Q: The target is Helix-turn-helix DNA binding domain protein, and the binder is an antibody Fv with two chains, VH and VL. Residues are numbered sequentially along each chain.
Target sequence: MATTKPAEVDTVLVSCDALAAYMEDGRFSVRSLARAVEVILVRDWVAGRPRPTCSSASIGHLRSGARRRCRRDRARAIEEALGATSGSLFRMKVRPDDWYLANAA
Starting VH and VL: VH: QVQLQQPGAELVKPGASVKLSCKASGYFSTKDTINWVKQRPGQGLEWIGNVYTRFGVENYNEKFKNKATLTVDTSSSTAYMQLSSLTSDDSAFYYCVRQDGAHLAYWGQGTLVTVSA VL: EIVMTQAAPSVPVTPGESVSISCRSSKSLLGYTGYTSLNWFLQRPGQSPQLLIYRASNRASGVPDRFSGSGSETAFTLRTSRVEAEDVGVYYCMQETPDDGTFGSGTKLELK

Predicted complex (target, then binder):
């Protein structure tokens, strides 16, 4: 039986205003942050899998508040690119059962 | 002292390419960007583009996106601009500018590119 | 595209005068957090440009306090309260964002 891996769990953006402020302070546009996130994802990419991408639209929807959910790997890449503490911009959305299984290992 | 070292001059023929260097003293910080600025003799300043040194992310003024290619080599703390398909319109001073956060404060002395048959 | 306009191409001055140089942008430069990315530079004859003012009103390190910047959104002013001989040169405003930059056409400050 496969268990849910933490990297596949969605996160929720805590505040789109906080994301926008971090982007402005770090001097990122929607396009340049999307590019930086993609660089980070490719750094960790396992050959033989589809190459990860991050579109400007995905970043734009998070900044505007039109979407709040984000895959964990992308959320951590956004935080890394912006120099934000891991978990400070995106809250983990882990169900109790999934959390228990992930931590029991 | 600081700074950015650029070659003083480059003499090149029309149709050729040239790769201009910009060597920083010390290492790049995580927030450094390197900007490039064109100035024809007796004329104003034009922003060409920048590169974020940590991620190698380049941005271009639309006017220059088919003329200039910006790169950075973090191991040597050197930024590069390649200008292609040179014409007399490309004869100018080219400055590199190290931007530390909001501060576009560290200017190289500029490289004078002369495109002459 | 943002256009930066410096309406005066030159301003003749006498040493000791106060002078103001204007710059206008075609769009508001007010950022998301109230941050305004408007810079002023002085280029003295034969030299690289020098940063004078960043974020519309902040003097760069080493810039004399006779220089000040003001303005918001689309209209900006650089002022020097007493012009000295070393202040002659061309003054440029510049807007910049993370992926764009635009200089004004320049205003030359000349001694009479």
């Amino acid at each position: 039986m496969a268990t849910t891996k933490p990297a596949e769990v969605d996160t929720v953006l805590v505040s789109c205003d906080a994301l926008a402020a971090y982007m402005e302070d770090g001097r990122f546009s929607v396009r340049s942050l999307a590019r930086a996130v993609e660089v980070i994802l490719v750094r960790d990419w396992v050959a033989g899998r589809p190459r990860p991408t991050c579109s400007s639209a995905s970043i734009g929807h998070l900044r505007s508040g039109a979407r709040r959910r984000c895959r964990r790997d992308r959320a951590r890449a956004i935080e890394e690119a912006l120099g934000a503490t891991s978990g400070s911009l995106f809250r983990m959305k882990v169900r109790p059962d999934d959390w228990y299984l992930a931590n029991a290992a | 002292q600081v700074q950015l070292q650029q070659p003083g001059a480059e003499l090149v023929k029309p149709g050729a390419s040239v790769k201009l260097s910009c060597k920083a003293s010390g290492y790049f910080s995580t927030k450094d960007t390197i900007n490039w600025v064109k100035q024809r003799p007796g004329q104003g300043l034009e922003w060409i583009g920048n590169v974020y040194t940590r991620f190698g992310v380049e941005n271009y003024n639309e006017k220059f996106k088919n003329k200039a290619t910006l790169t950075v080599d973090t191991s040597s703390s050197t930024a590069y601009m390649q200008l292609s398909s040179l014409t007399s319109d490309d004869s100018a001073f080219y400055y590199c500018v190290r931007q530390d956060g909001a501060h576009l404060a560290y200017w190289g002395q500029g490289t004078l590119v002369t495109v002459s048959a | 595209e943002i256009v930066m306009t410096q309406a005066a191409p030159s301003v003749p001055v006498t040493p000791g005068e106060s002078v103001s140089i204007s710059c206008r942008s075609s769009k508001s430069l007010l950022g998301y957090t109230g941050y305004t990315s408007l810079n002023w530079f002085l280029q003295r004859p034969g030299q690289s440009p020098q940063l004078l003012i960043y974020r519309a009103s902040n003097r760069a390190s080493g810039v004399p306090d006779r220089f000040s910047g003001s303005g918001s959104e689309t209209a900006f002013t650089l002022r020097t309260s007493r012009v000295e001989a070393e202040d002659v040169g061309v003054y440029y405003c510049m807007q910049e964002t993370p992926d764009d930059g635009t200089f004004g056409s320049g205003t030359k400050l000349e001694l009479k």
How are the changes judged?

A: Both the structures and the binding changes come from a prediction model's view of the interface; nothing here is measured in the lab.

Q: Take VL Asp99His first, in CDR-L3. What does the aspartate do, and what does histidine change?

A: Asp99 hydrogen bonds to the target's Ser29 and forms a salt bridge with its Arg31. The substitution is computed to be unfavorable, so the starting design remains the running best. His99 only grazes Ser29 and Arg31. The likely reason is charge: histidine lacks the negative charge that pairs with an arginine.

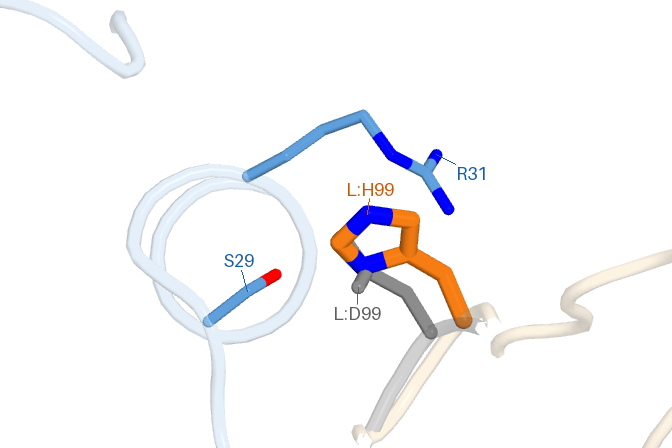
VL Asp99His near target residues Ser29 and Arg31, with the old side chain gray, the new one orange and the target blue. These views use one predicted model apiece and draw its polar contacts as dashes; the description keeps to bonds found in a majority of the models.

Q: One position earlier in CDR-L3 is a proline. What about VL Pro98Trp?

A: Pro98 packs against the target's Arg27 and Phe28, in the loop between two helices. Predicted binding is far weaker with tryptophan, and the substitution is dropped. The model no longer settles on a reliable placement of the binder, so new contacts can't be read. Tryptophan is much larger than proline, and its bulk probably doesn't fit here.

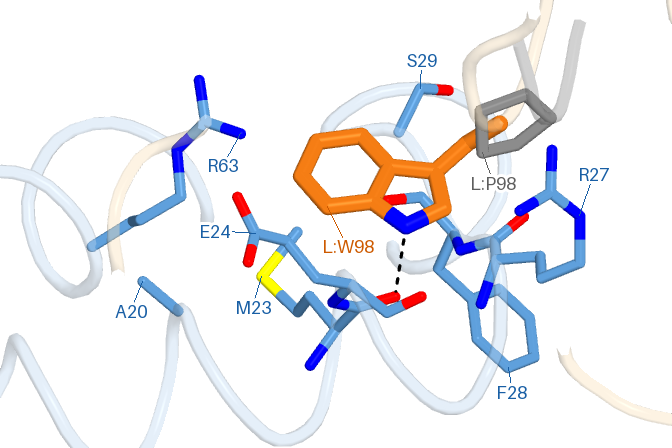
VL Pro98Trp with target residues Ala20, Met23, Glu24, Arg27, Phe28, Ser29 and Arg63.

Q: On the heavy chain, VH Lys31Asn alters CDR-H1. Does the lysine's charge matter?

A: Lys31 forms a salt bridge with the target's Asp25. Replacing it leaves predicted binding essentially unchanged, and the running best stays as it is. Asn31 has no charge to offer Asp25 and makes only a loose approach to Gly26. The salt bridge therefore seems to add little to the prediction.

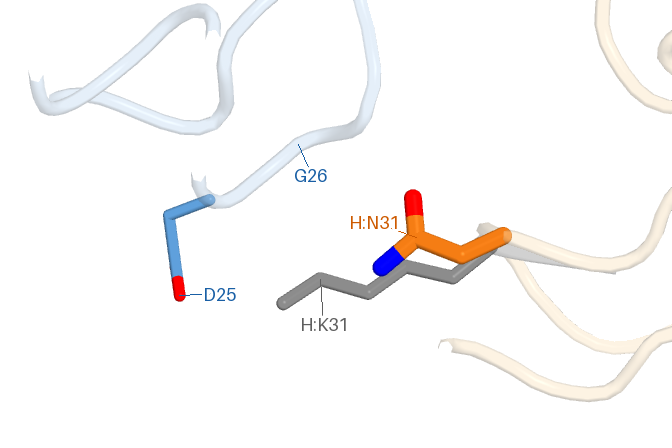
VH Lys31Asn beside target residues Asp25 and Gly26.

Q: VL Tyr32Ser shrinks an aromatic residue in CDR-L1. What was the ring touching?

A: Tyr32 packs on the target's Ala20. The predicted effect is neutral, so tyrosine is kept. Ser32 has no steady contact with the target, as its small size might suggest. Elsewhere, VH Phe55 gains packing on Val39, while VH Glu58 trades its salt bridge with Arg35 for a backbone hydrogen bond to Arg31. These shifts may offset one another.

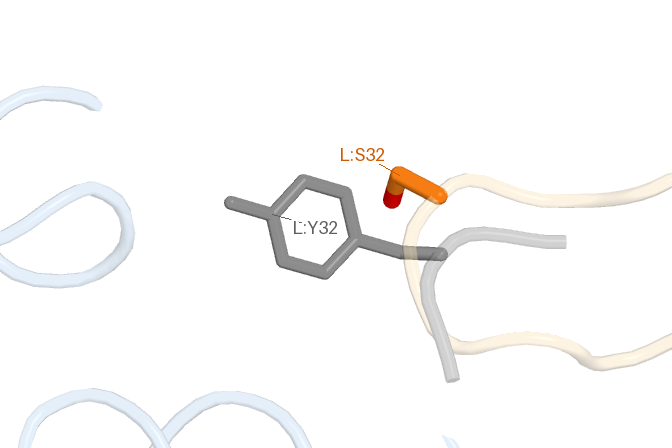
VL Tyr32Ser, with the old binder laid onto the new pose and no target residue close enough to be drawn.

Q: Now a pair: VH Gly101Ile in CDR-H3 with VL Thr33Asn in CDR-L1. What do the original residues contribute?

A: Gly101 lies near the target's Arg27 without a firm contact. Thr33 packs on Ala21 and Glu24, and hydrogen bonds to Glu24 through both backbone and side chain. Together, the substitutions give no clear predicted change, and neither is carried forward. Ile101 finds no steady partner, while Asn33 keeps the Ala21 packing and the backbone bond but hydrogen bonds to Asp25 instead. VH Tyr52 gains contacts with Arg27 and Phe28, yet the salt bridges of VH Lys31 and VL Asp99 are lost. Gains and losses may balance, but the pair can't show what either substitution does alone.

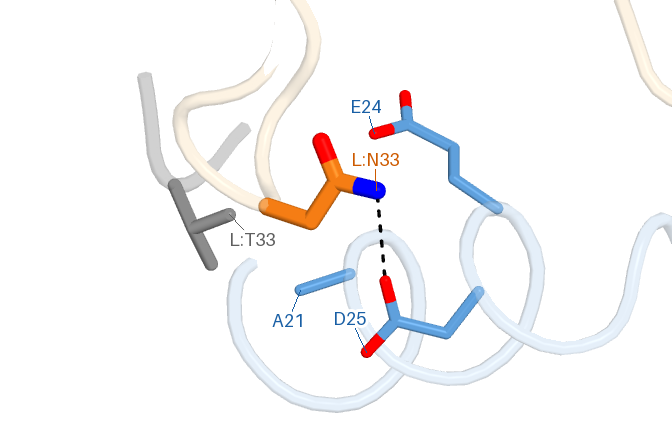
VL Thr33Asn near target residues Ala21, Glu24 and Asp25, with the old binder laid onto the new pose.

Q: VH Gln99Leu swaps a polar side chain for a greasy one in CDR-H3. Is the polarity needed?

A: Gln99 packs on the target's Arg27. Predicted binding is about the same after the change, so glutamine stays. Leu99 packs on Arg27 too, which suggests that this contact needs side-chain bulk more than polarity. VL Glu96 also gains packing on Arg27, but VL Asp99 loses its salt bridge with Arg31.

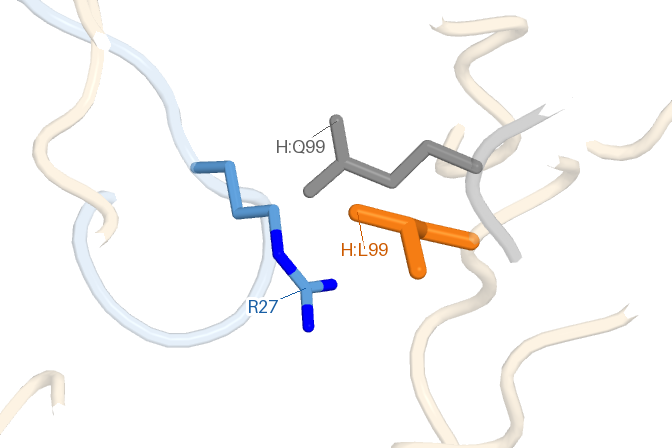
VH Gln99Leu beside target residue Arg27.

Q: Another pair, both on the light chain: VL Thr33Ile and VL Asp100Thr. What changes?

A: Thr33 has the packing and hydrogen bonds to Glu24 already described; Asp100 has no steady target contact. A predicted gain follows, and the design with both substitutions becomes the running best. Ile33 packs on Ala20, Ala21 and Glu24 but gives up the hydrogen bonds, while Thr100 still touches nothing steadily. Isoleucine's larger nonpolar surface probably suits the two alanines, though the pair alone doesn't prove which substitution helps. VL Arg55 also gains a salt bridge with Asp25, and VH Glu58 loses its own with Arg35.

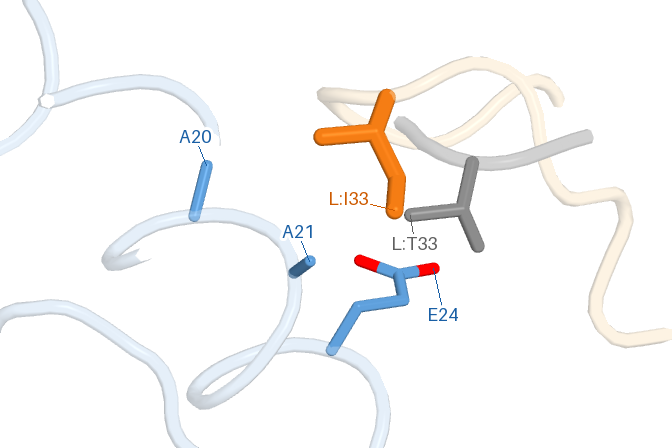
VL Thr33Ile against target residues Ala20, Ala21 and Glu24.

Q: That leaves VH Glu58 in CDR-H2 without its salt bridge. How does VH Glu58Thr fare on this new background?

A: Here Glu58 only skims the target's Arg31 and Arg35. The substitution is computed to be favorable, and it joins the running best. Thr58 is just as loosely placed, near Arg31. Side-chain hydrogen bonds appear elsewhere, from VH Thr30 to the backbone of Ala81 and from VL Arg55 to the backbone of Glu24. Perhaps a charge without a firm partner is better removed, but the local contacts don't settle the matter.

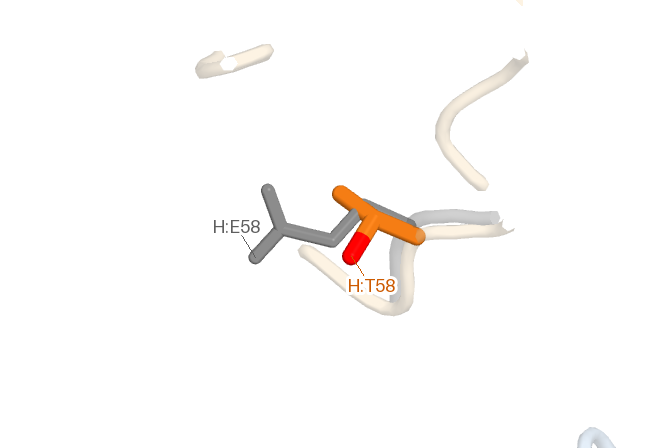
VH Glu58Thr, with no target residue close enough to be drawn.

Q: Consider VH Thr30Ile with VL Tyr32Arg. What do the two old residues hold?

A: Thr30 hydrogen bonds to the backbone of the target's Ala81, and Tyr32 now packs on both Ala20 and Arg63. Predicted binding is weaker with the pair, and both are rejected. Ile30 packs on Gly83 instead. Arg32 keeps the packing and adds hydrogen bonds to Glu24 and Arg63, but it brings a positive charge close to that of Arg63. That repulsion may contribute, as may the lost Thr30 bond; the pair can't separate them.

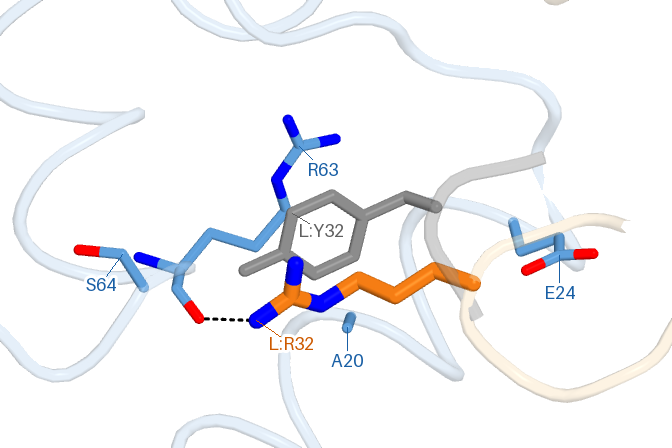
VL Tyr32Arg with target residues Ala20, Glu24, Arg63 and Ser64.

Q: What if CDR-L3 is trimmed at two places, with VL Glu96Gly and VL Pro98Ala?

A: Glu96 forms a salt bridge with the target's Arg27, packs on it and hydrogen bonds to it through its backbone. Pro98 packs on Arg27, Phe28 and Ser29. Despite the loss of side-chain bulk, the predicted change is negligible, and the running best is kept. Gly96 stays near Arg27 without a firm contact, while Ala98 retains packing on Phe28. A new backbone-to-backbone hydrogen bond between VH Ala102 and Asp25 may compensate in part.

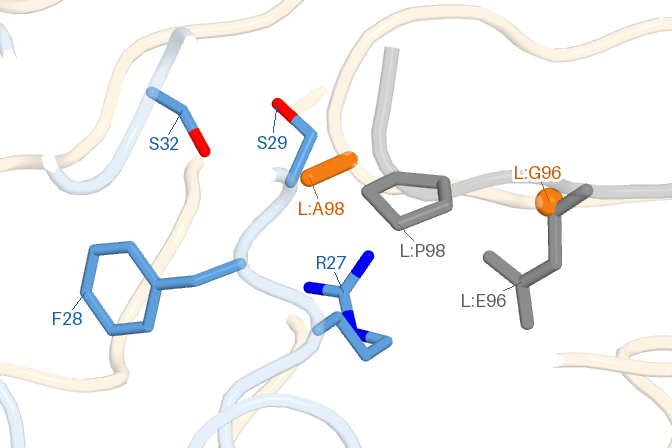
VL Glu96Gly and Pro98Ala near target residues Arg27, Phe28, Ser29 and Ser32.

Q: VL Ile33Thr restores the original residue at that position while leaving Thr100 in place. What does it reveal?

A: Ile33 packs on the target's Ala20, Ala21 and Glu24. Going back to threonine produces a predicted loss, so isoleucine stays. Thr33 regains its hydrogen bonds to Glu24 but no longer packs on Ala21. This single change supports Ile33 as helpful in this background, probably through its greater nonpolar surface. Side-chain bonds from VH Thr30 and VL Arg55 disappear as well.

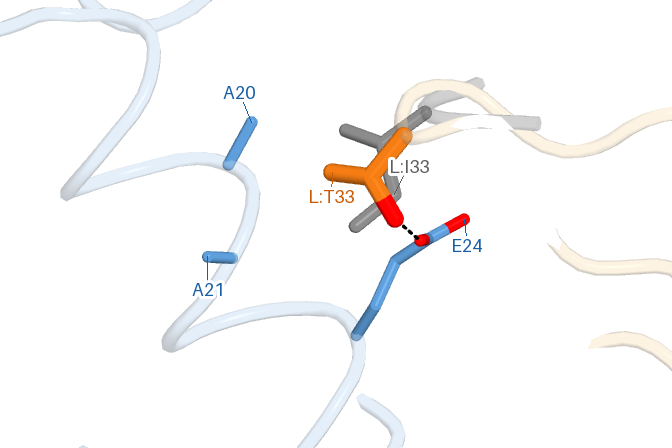
VL Ile33Thr beside target residues Ala20, Ala21 and Glu24.

Q: Does position 98 need a side chain at all? Try VL Pro98Gly.

A: Pro98 packs on the target's Arg27, Phe28 and Ser29. Predicted binding hardly moves, and proline is retained. Gly98 merely comes near Arg27, as expected without a side chain. VH Thr58 gains a backbone hydrogen bond to Arg35, which may offset some of the lost packing.

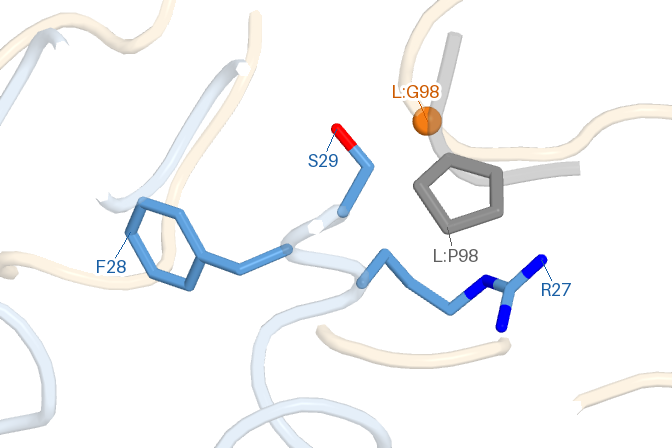
VL Pro98Gly near target residues Arg27, Phe28 and Ser29.

Q: Two aromatic residues in CDR-H2 change together in VH Tyr52Ile and VH Phe55Leu. What were they doing?

A: Tyr52 packs on the target's Phe28 and Ser32, and its side chain hydrogen bonds to the backbone of Arg27. Phe55 packs on Ala36, Ile40 and Ala81. The pair is computed to be strongly unfavorable and goes no further. Ile52 keeps only the Phe28 packing, and Leu55 loses Ala81. Isoleucine can't make tyrosine's hydrogen bond, and both replacements lack an aromatic ring, which probably matters here. How the loss divides between them is unknown.

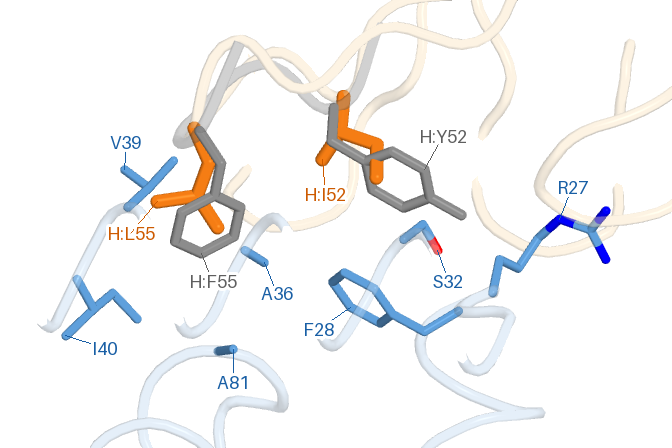
VH Tyr52Ile and Phe55Leu with target residues Arg27, Phe28, Ser32, Ala36, Val39, Ile40 and Ala81.

Q: The target has several arginines here. Do two added acids, VH Asn59Asp and VL Tyr32Glu, exploit them?

A: Asn59 hydrogen bonds to Arg31, while Tyr32 packs on Ala20 and Arg63. With both acids, predicted binding is far weaker, and the running best is unchanged. Yet Asp59 forms salt bridges with Arg31 and Arg35, and Glu32 forms one with Arg63. The new contacts therefore don't explain the result. Lost packing on Ala20 and lost bonds elsewhere may contribute, but neither acid can be blamed separately.

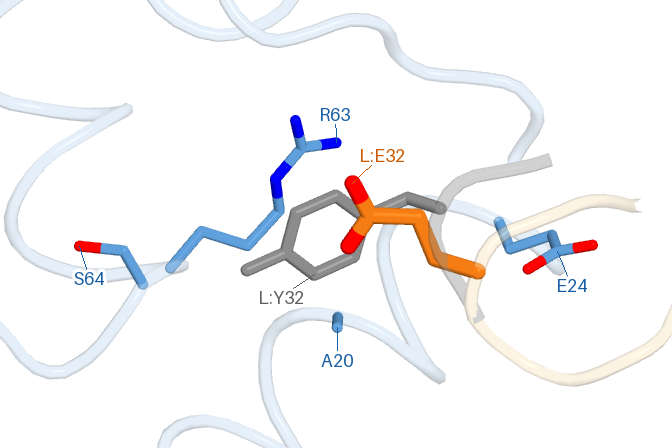
VL Tyr32Glu near target residues Ala20, Glu24, Arg63 and Ser64.

Q: VL Glu96Asp keeps the negative charge but shortens the side chain. Does the length matter?

A: Glu96 has its salt bridge, packing and backbone hydrogen bond, all with the target's Arg27. Predicted binding is stronger with aspartate, which enters the running best. Asp96 keeps all three kinds of contact, so they don't explain the gain. Nearby changes may help: VH Tyr52 hydrogen bonds to the backbone of Gly26, VH Val57 packs on Ala36, and VL Tyr35 makes a backbone hydrogen bond to Glu24.

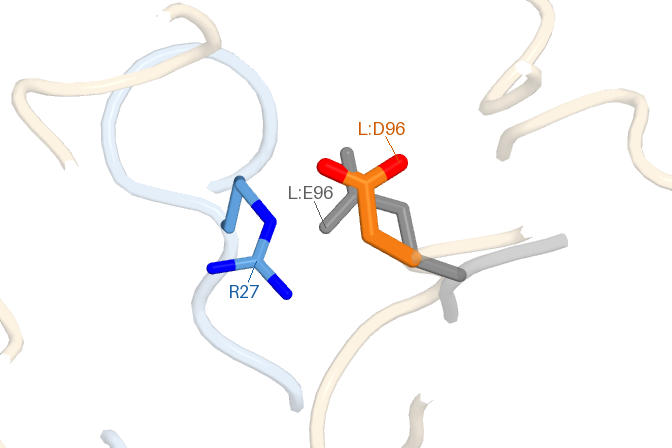
VL Glu96Asp beside target residue Arg27.

Q: Back in CDR-H1, VH Thr30Glu puts a charge at the edge of the site. What is at stake?

A: Thr30 packs on the target's Ala81 and hydrogen bonds to its backbone. The change is computed to be unfavorable, so threonine remains. Glu30 makes no steady contact with the target. Its negative charge probably sits poorly near Glu80, although VH Arg54 gains a salt bridge with that residue.

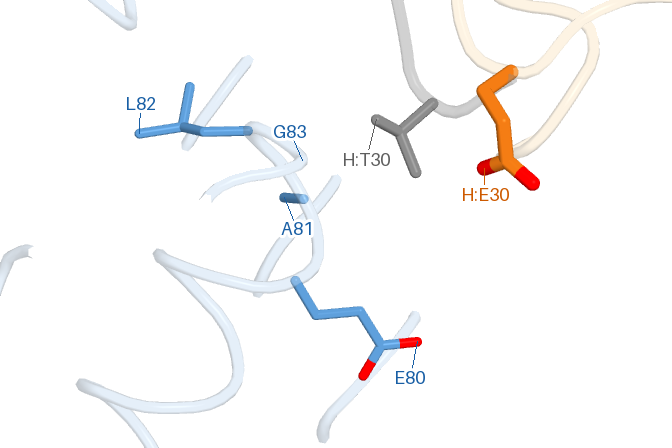
VH Thr30Glu with target residues Glu80, Ala81, Leu82 and Gly83.

Q: VL Asp99Thr keeps a hydroxyl group but drops the acid. Can that serve at this position?

A: Asp99 hydrogen bonds to the target's Ser29 and Ser32 and forms a salt bridge with Arg31. A large predicted loss follows, and aspartate is kept. Thr99 scarcely reaches Ser29. Like histidine before it, threonine lacks the negative charge to pair with Arg31, the most likely reason for the loss.

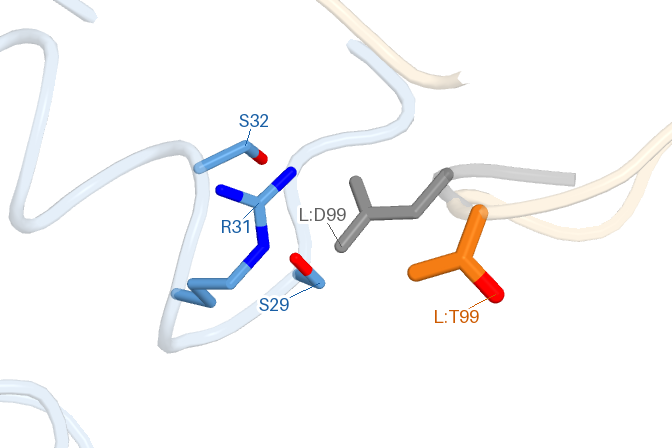
VL Asp99Thr near target residues Ser29, Arg31 and Ser32.

Q: VH Asn59Phe trades a polar contact for an aromatic one. Is that a good exchange?

A: Asn59 hydrogen bonds to the target's Arg31. The exchange is predicted to be neutral, and asparagine stays. Phe59 packs on Arg31, Ser32 and Arg35, so its larger surface may make up for the lost hydrogen bond. VH Val57, however, loses packing on Ser32 and Ala36.

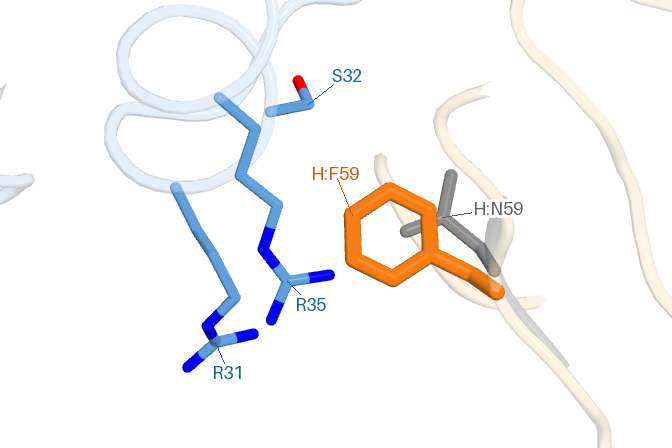
VH Asn59Phe with target residues Arg31, Ser32 and Arg35.

Q: Which design is the overall best, and how does it compare with the start?

A: It is the one carrying VL Thr33Ile/Asp100Thr/Glu96Asp and VH Glu58Thr. Its predicted binding is far stronger than that of the starting design.
Final VH and VL: VH: QVQLQQPGAELVKPGASVKLSCKASGYFSTKDTINWVKQRPGQGLEWIGNVYTRFGVTNYNEKFKNKATLTVDTSSSTAYMQLSSLTSDDSAFYYCVRQDGAHLAYWGQGTLVTVSA VL: EIVMTQAAPSVPVTPGESVSISCRSSKSLLGYIGYTSLNWFLQRPGQSPQLLIYRASNRASGVPDRFSGSGSETAFTLRTSRVEAEDVGVYYCMQDTPDTGTFGSGTKLELK

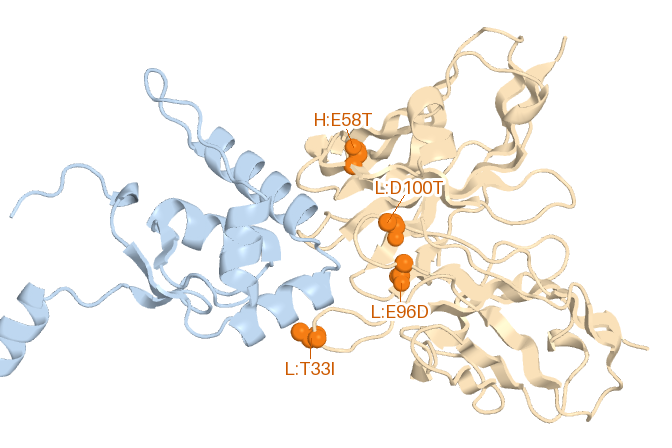
The whole final complex, with the target pale blue, the binder pale orange and the side chains that differ from the start as orange spheres.

Q: What, then, does this target want from a binder?

A: The predictions favor an acid at VL 99, facing the target's Arg31; both neutral or weakly basic replacements lose ground. At VL 96, a short acid beside Arg27 is preferred to a longer one, though glycine was neutral when paired with Pro98Ala. VL 98 tolerates proline or smaller residues, but tryptophan is to be avoided.

VL 33 favors isoleucine against Ala20, Ala21 and Glu24, as the return to threonine supports. At VL 32, tyrosine is a sound choice, but serine was neutral in the starting design. Arginine and glutamate there appeared only in losing pairs, so their separate effects remain open.

On the heavy chain, keeping the aromatic pair Tyr52 and Phe55 is favored, against Phe28 and the patch around Ala36, Ile40 and Ala81, although only their joint replacement was tried. Thr30 suits the edge near Ala81, where glutamate is unfavorable. Threonine is preferred to glutamate at VH 58. Positions 31, 59 and 99 are more forgiving: Lys31Asn, Asn59Phe and Gln99Leu are all neutral. Above all, adding acids just because arginines are nearby is not a safe rule: the pair with Asn59Asp and Tyr32Glu gains salt bridges and still loses badly in the prediction.